Student: The target is a nucleoid-associated protein from Carboxydothermus: MVSKGKQEVEKLDLDKLLAQGKKELLAKKIETVSPGGGIKVVLNGLMEVMEIKISPSLFKEEKVEYLEKLLKETFNLAAKRAQKIIAEEVEKNLSNSPLSNLFNLFG

The starting antibody Fv is: VH: QVQLVQSGAEVKKPGASVKVSCKASGYTFIVKSYHWVRQAPGQGLEWMGEILPFFGTTNYNEKFKSRVTMTRDTSTSTVYMELSSLRSEDTAVYYCAREESDNHLGLWGQGTTVTVSS VL: DIQMTQSPSSLSASVGDRVTITCRASQGINNYLAWYQQKPGKAPKLLIYSASKLHTGVPSRFSGSGSGTDFTFTISSLQPEDIATYYCQQGGLDTATFGQGTKLEIK

Predicted structure:
């Protein structure tokens, strides 16, 4: 009885902490601009795409392949930056008791 | 203080594989990105790729992508770099390094010499 | 892929001289540039990050400047222990790229 109740309390604390962590990450904005400046991608801390802007000058040549290459590179850089921001946010909050316990289990 | 300690020197034949380990001290292991950089004798530094232990995600230099695998073991705070289909030109010192902010490498292992000879 | 080009590839200077090394990126990298010192048989040592910030414990005679594509590394008064090879490295893209290195010798 006590063991079962303690597990449910610990699960609820973990769920609440994960929800707060998700809320904090959703508020992060990671803006990435392509080499040369023609493409902007904005991700949030959960790596959702919030914005894409493409300079009209990139449509002067009808070559879709060039635009696709720039988009791929810009998204890859944005994803890499977002992952590092997520990791830094976890480290910043490492002193939180439930996160510290999870970190120790994985670590 | 945090240290990166790499596995010892290796001598390999062409066509073999090598797996170099890099053990980090400290409990910030999974949230820092780890890079592998090699240096052939008399040559400059060559970036091979990186791993972020938190997600286990990797990012490889295209030159090595078909032959390199980077992994981690969170229980031992260790990252690994495995290079397959070795050639004599893979003879080098292989360094691991931990990223600080902005993709800059502030902490380096001592290096692991890999010699590939027939 | 981005190319990082250092100039010069080697140089000789006297103790007390002001030494300047340049690094040029083939694409804009904002201020995501680092400078490393490597002595024979040793791992590289980070000197400058974010183009101009001194890493902890690095003597103030070392400095860096620049943004975008053109970067400069300076030793204000060369010391005998500064004999090394110096590398720039970009970190503003989804890959990291080192310059080819600059060997610095004392006359």
């Amino acid at each position: 009885m006590v063991s079962k109740g303690k597990q449910e309390v610990e699960k609820l604390d973990l769920d609440k902490l994960l929800a707060q962590g998700k809320k904090e990450l959703l508020a992060k904005k990671i803006e990435t601009v392509s080499p040369g400046g023609g493409i902007k991608v904005v991700l949030n801390g959960l790596m959702e795409v919030m914005e894409i802007k493409i300079s009209p000058s990139l449509f002067k040549e009808e070559k879709v392949e060039y635009l696709e290459k720039l988009l791929k590179e810009t998204f890859n850089l944005a994803a890499k930056r977002a992952q590092k921001i997520i990791a830094e946010e976890v480290e910043k909050n490492l002193s939180n008791s439930p996160l510290s316990n999870l970190f120790n289990l994985f670590g | 203080q945090v240290q990166l300690v790499q596995s010892g020197a290796e001598v390999k034949k062409p066509g073999a594989s090598v797996k170099v380990s890099c053990k980090a001290s400290g409990y910030t292991f999974i949230v820092k990105s780890y890079h592998w950089v090699r240096q052939a004798p008399g040559q400059g530094l060559e970036w091979m790729g990186e791993i972020l232990p938190f997600f286990g995600t990797t990012n490889y230099n295209e030159k090595f992508k078909s032959r390199v695998t980077m992994t981690r073991d969170t229980s031992t705070s260790t990252v690994y770099m495995e290079l397959s289909s070795l050639r004599s030109e893979d003879t080098a010192v292989y360094y691991c390094a931990r990223e600080e902010s902005d993709n800059h490498l502030g902490l380096w292992g001592q290096g692991t010499t890999v010699t590939v000879s027939s | 892929d981005i190319q990082m080009t250092q100039s010069p590839s080697s140089l000789s200077a006297s103790v007390g001289d002001r030494v300047t090394i340049t690094c040029r990126a083939s694409q804009g990298i904002n201020n995501y540039l680092a400078w490393y010192q490597q002595k024979p048989g040793k791992a590289p040592k980070l000197l400058i990050y974010s183009a101009s910030k001194l890493h902890t414990g690095v003597p103030s005679r070392f400095s860096g400047s620049g943004s975008g594509t053109d970067f400069t590394f300076t030793i204000s008064s060369l010391q005998p222990e500064d004999i090394a090879t110096y590398y720039c490295q970009q970190g503003g893209l989804d890959t990291a790229t080192f310059g080819q290195g600059t060997k610095l010798e004392i006359k």

Where is the site?

Tutor: Mainly on a target helix from Glu73 to Glu91, where basic Lys80, Arg81 and Lys84 lie among hydrophobic residues. Val33 to Gly36 and Phe103 also contribute. Binder residues are marked VH or VL, others are the target's, and each chain is numbered sequentially. All structures and outcomes here are unverified predictions from a structural model.

Student: In the first trial, is VL L93S predicted to make a weaker or stronger partner?

Tutor: Stronger, it appears, and it becomes the working design. The starting Fv has no reliable placement, whereas now CDR-L3's Ser93 grazes Pro35, Leu77 and Lys80. A smaller side chain may let the loop settle.

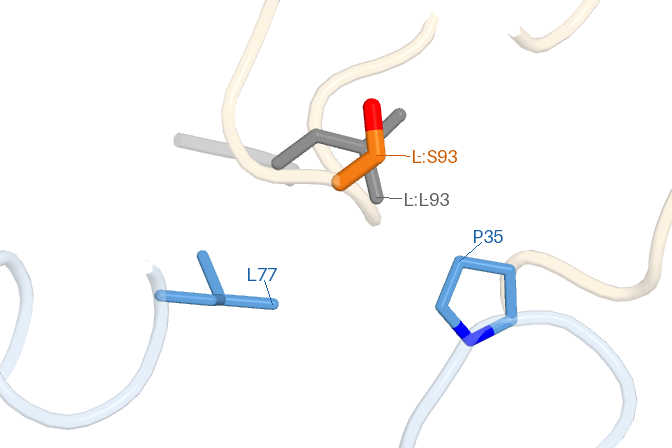
VL L93S near Pro35 and Leu77, with old side chains gray, new ones orange and target residues blue. Throughout, dashed lines are the polar contacts of just the one model drawn; the discussion ignores those that don't recur across predictions.

Student: How does neighbouring VL D94L change predicted binding?

Tutor: It boosts binding and is kept. Aspartate makes a backbone hydrogen bond to Lys80; leucine instead lies against Asn76, Leu77 and Lys80, suggesting this patch favors nonpolar bulk. VH Ile30 also gains Phe103.

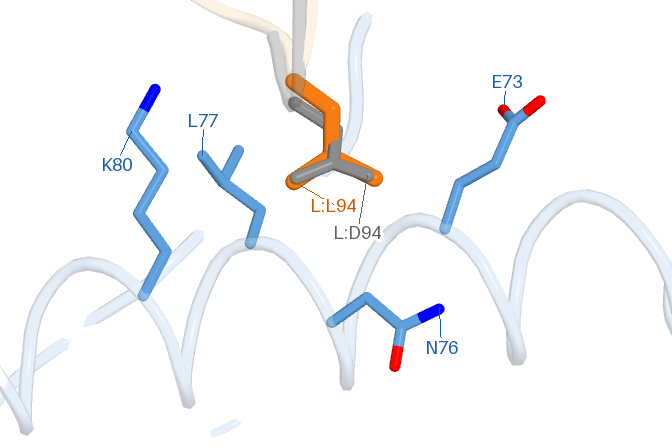
VL D94L beside Glu73, Asn76, Leu77 and Lys80.

Student: Is predicted binding preserved with VH L52R plus E99V?

Tutor: No, it's greatly reduced, with no dependable pose. In the working design, CDR-H2's Leu52 rests on Gln83 and Lys84, and CDR-H3's Glu99 salt-bridges Lys84. Adding positive charge and removing negative charge both plausibly clash with this basic surface.

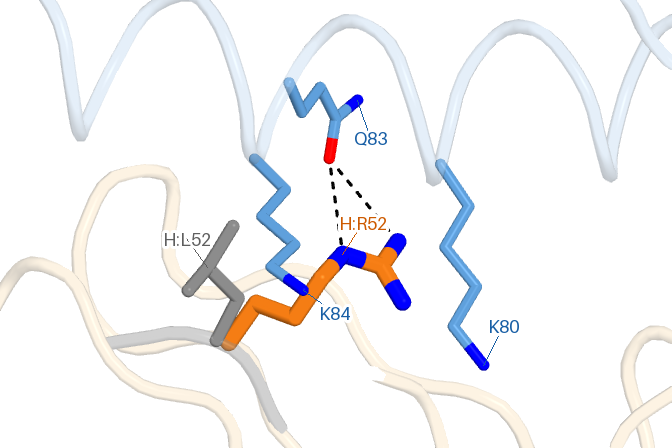
VH L52R near Lys80, Gln83 and Lys84.

Student: Is modelled binding worse or better with VH F55M and VL L94V?

Tutor: Worse. In CDR-H2, methionine keeps Gln83, adding a backbone hydrogen bond, but loses phenylalanine's contact with Ile86. Valine no longer reaches Lys80, and VH Glu50 loses its Lys84 salt bridge. Either substitution could be responsible.

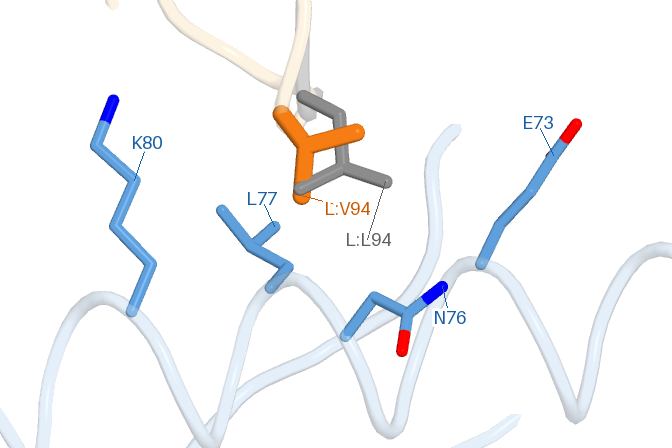
VL L94V beside Glu73, Asn76, Leu77 and Lys80.

Student: What would you anticipate from VH S33K with F55H?

Tutor: A steep predicted decline, leaving the placement uncertain. Lysine replaces a CDR-H1 serine that skims Lys84, inviting repulsion, while histidine is a more polar partner for Gln83 and Ile86 than phenylalanine. Their effects can't be separated.

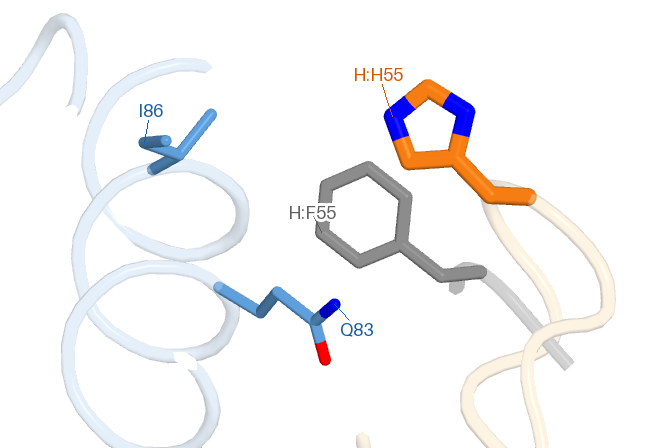
VH F55H near Gln83 and Ile86.

Student: Is the VH D102F variant a weaker or stronger partner?

Tutor: Apparently neither, by prediction, so the working design stands. This CDR-H3 aspartate has no lasting contact, while phenylalanine lies across Arg81, Lys84 and Ile85. VH Ile30 loses Phe103, perhaps offsetting that gain.

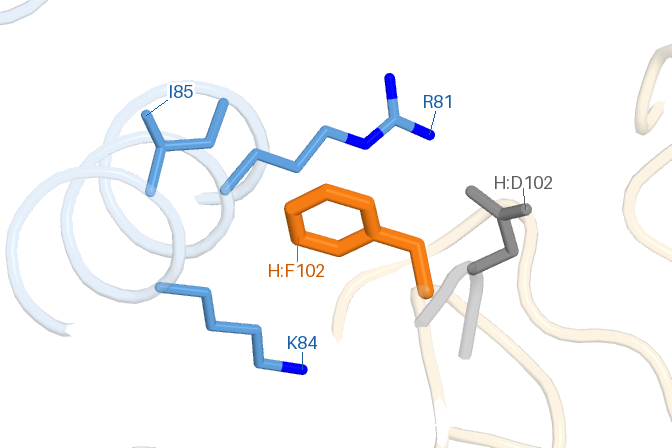
VH D102F beside Arg81, Lys84 and Ile85.

Student: What do VH F54S and N59H, both in CDR-H2, do to predicted binding?

Tutor: They leave it as is. Serine gives up phenylalanine's hold on Ala87 and Val90, only brushing Ala87, while histidine meets Lys80 more fully than asparagine. New polar links, VH Asp102 to Arg81 and VH Asn103 to Lys80, may compensate.

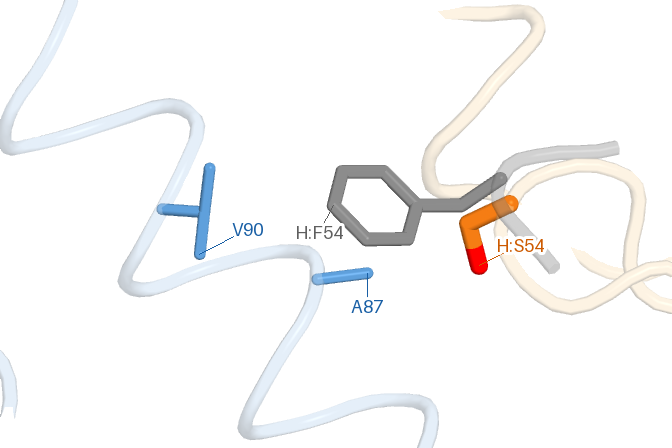
VH F54S near Ala87 and Val90.

Student: Is computed binding preserved with VH E99D and VL G92P?

Tutor: No, it's reduced. Aspartate keeps the Lys84 salt bridge without glutamate's packing. Glycine lightly contacts Pro35, Leu77 and Arg81, proline only Leu77, and VL Tyr32 stops leaning on Arg81. Proline may distort CDR-L3, but this trial doesn't isolate it.

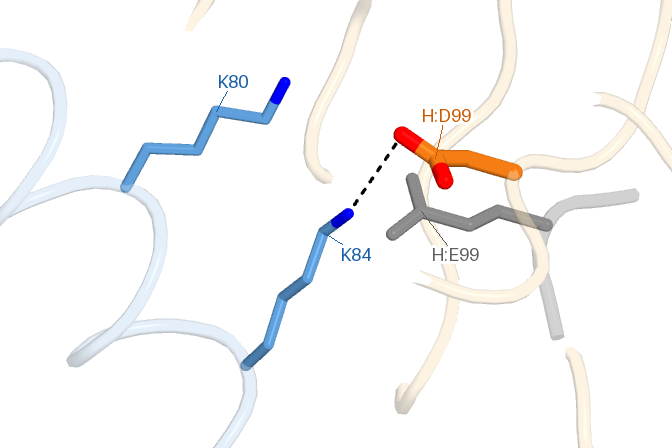
VH E99D near Lys80 and Lys84.

Student: Is predicted binding worse or better with VH D102F plus N103S?

Tutor: Neither; unchanged. Phenylalanine again covers Arg81, Lys84 and Ile85, while serine swaps asparagine's faint contact with Lys84 for one with Lys80. Since D102F alone is also neutral, serine seems to matter little.

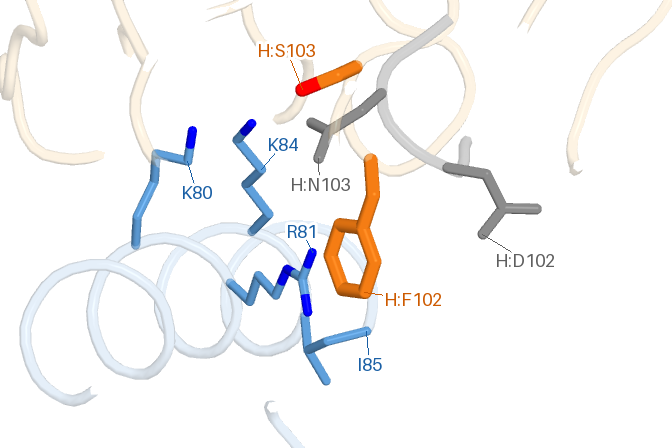
VH D102F and N103S beside Lys80, Arg81, Lys84 and Ile85.

Student: What would you expect from VH F54W?

Tutor: A decline in predicted binding. Tryptophan contacts Ala87 and Val90 just as phenylalanine does, but VH Ile30 loses Phe103 and VH Thr57 loses its packing against Gln83. The larger ring may displace its neighbours.

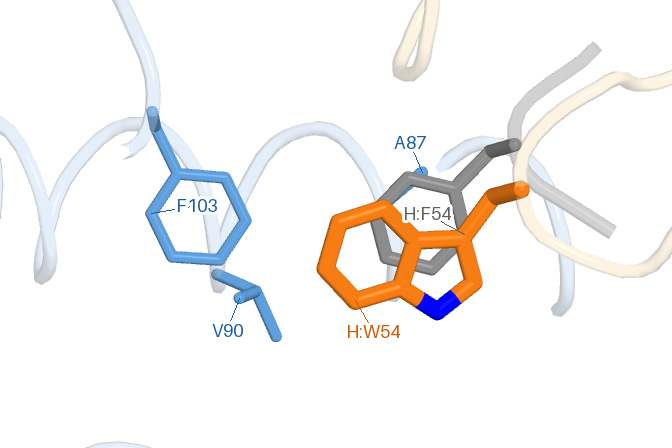
VH F54W near Ala87, Val90 and Phe103.

Student: Does VH F54W with VL G28F make a weaker or stronger partner?

Tutor: Much weaker, the model suggests. Tryptophan keeps only Val90. In CDR-L1, glycine's backbone hydrogen bond with the Gly36 backbone gives way to phenylalanine packing. The drop exceeds that of F54W alone, so this close backbone approach probably needs a small residue.

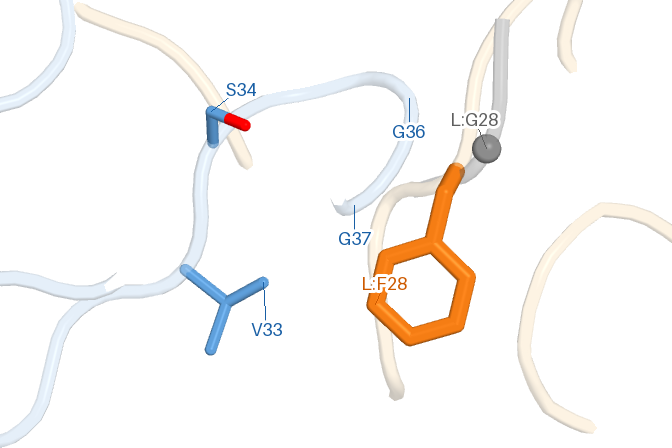
VL G28F beside Val33, Ser34, Gly36 and Gly37.

Student: How does VH T28S change modelled binding?

Tutor: It leaves binding as is. Threonine and serine both just skim Glu91 from CDR-H1, so the missing methyl group seems dispensable.

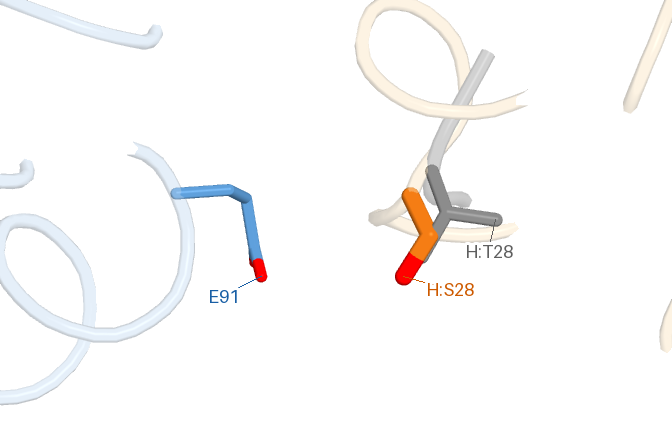
VH T28S near Glu91.

Student: Is predicted binding preserved with VH F55T?

Tutor: No, it falls. Threonine hydrogen-bonds to Gln83 but lacks the ring's packing against Gln83 and Ile86, and VH Phe54 trades Val90 for Ile86. A hydrogen bond seems a poor replacement for aromatic coverage here.

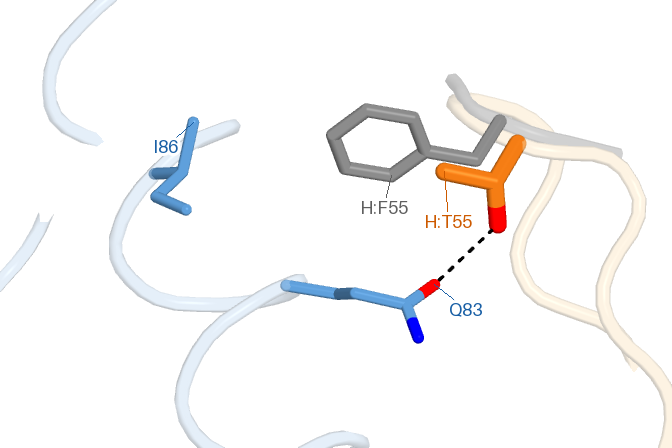
VH F55T near Gln83 and Ile86.

Student: Is computed binding worse or better with VL Q27M and Y32E, in CDR-L1?

Tutor: Neither. Methionine rests on Pro35 as glutamine does. Tyrosine both hydrogen-bonds to Arg81 and lies against it; glutamate offers a salt bridge instead, possibly an even exchange.

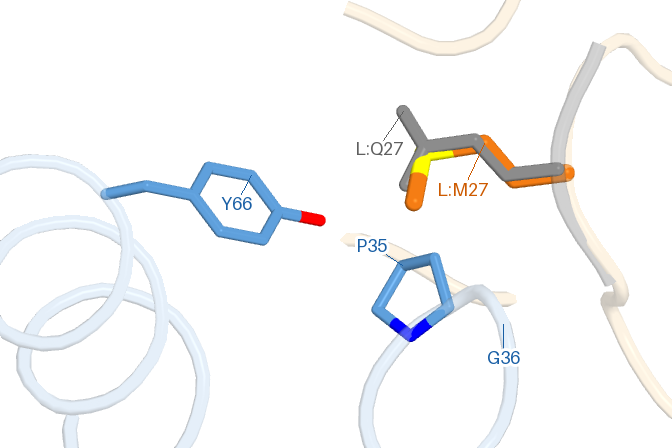
VL Q27M near Pro35, Gly36 and Tyr66.

Student: What would you anticipate from VH E50V with VL L94V?

Tutor: A predicted decline. CDR-H2's Glu50 salt-bridges Lys80 and Lys84, whereas valine only grazes Lys80. VL Val94 keeps Lys80 but loses Asn76 and Leu77. Lost charge pairing and reduced coverage could both contribute.

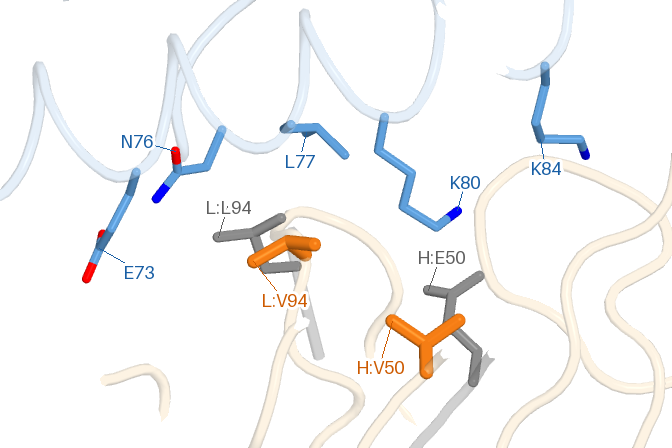
VL L94V and VH E50V beside Glu73, Asn76, Leu77, Lys80 and Lys84.

Student: Does VH D102F with VL A96P make a weaker or stronger partner?

Tutor: Stronger, by prediction, and both enter the working design. Replacing the unengaged aspartate, phenylalanine spans Leu77, Lys80, Arg81 and Lys84, though VL Leu94 loses Lys80. Neither alanine nor proline holds a target contact. Because D102F alone is neutral, proline may help indirectly by shaping CDR-L3, alone or together with the ring.

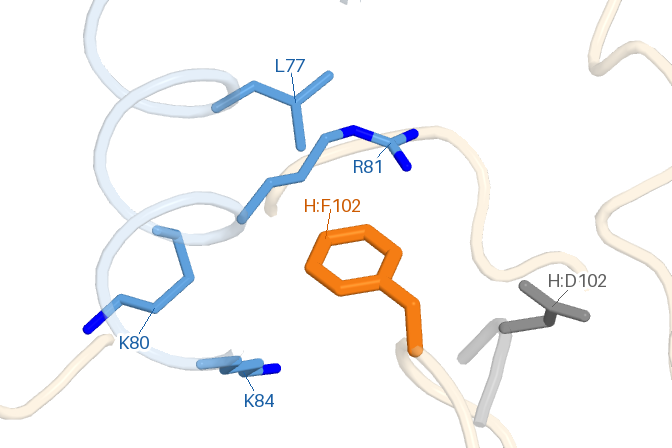
VH D102F beside Leu77, Lys80, Arg81 and Lys84.

Student: How do VH E99D and VL N30Q change predicted binding?

Tutor: They boost it, and both are kept. Aspartate again retains the Lys84 salt bridge with less packing. In CDR-L1, the longer glutamine reaches Val33, where asparagine has no lasting contact. VH Phe102 shifts from Leu77 and Lys80 toward Ile85. Neither substitution earns sole credit, though E99D is evidently tolerable in this setting.

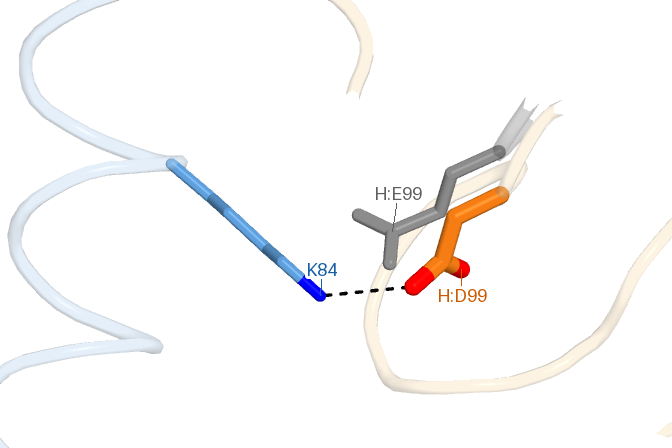
VH E99D beside Lys84.

Student: Which design is best overall?

Tutor: This last one, carrying VL N30Q, L93S, D94L and A96P with VH E99D and D102F. Its predicted binding far exceeds the start's, and its modelled interface is moderately confident: VH: QVQLVQSGAEVKKPGASVKVSCKASGYTFIVKSYHWVRQAPGQGLEWMGEILPFFGTTNYNEKFKSRVTMTRDTSTSTVYMELSSLRSEDTAVYYCARDESFNHLGLWGQGTTVTVSS VL: DIQMTQSPSSLSASVGDRVTITCRASQGIQNYLAWYQQKPGKAPKLLIYSASKLHTGVPSRFSGSGSGTDFTFTISSLQPEDIATYYCQQGGSLTPTFGQGTKLEIK

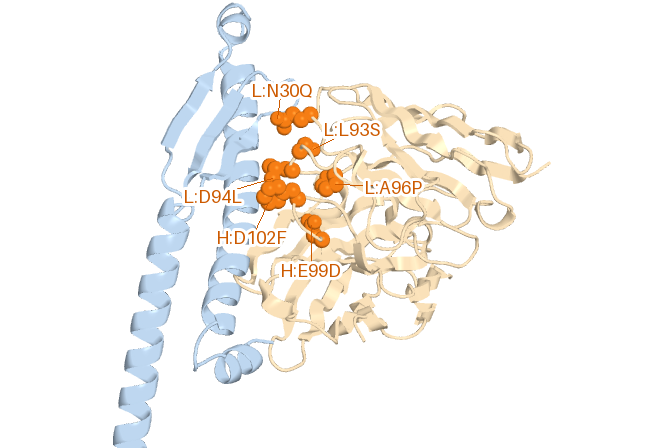
The whole final complex, target pale blue and binder pale orange, with side chains that differ from the start as orange spheres.

Student: So what does this target want from a binder?

Tutor: The predictions favor acids at VH 50 and 99 facing Lys80 and Lys84, and a hydrogen-bonding or acidic partner for Arg81 at VL 32. Around these they favor hydrophobic coverage: VL Leu94 by Asn76 and Leu77, VH Leu52 by Gln83 and Lys84, and VH Phe55 over Gln83 and Ile86. VH Phe102 suits Arg81, Lys84 and Ile85, but improves the design only alongside VL Pro96. Near the target's Val33 to Gly36, they favor VL Gly28 and a small residue at VL 93, with VL Gln30 possibly helping.

They disfavor tryptophan at VH 54, threonine at VH 55 and bulk at VL 28. On the weaker evidence of paired substitutions, they also argue against positive charge near Lys84, removing the acids, valine at VL 94 and proline at VL 92.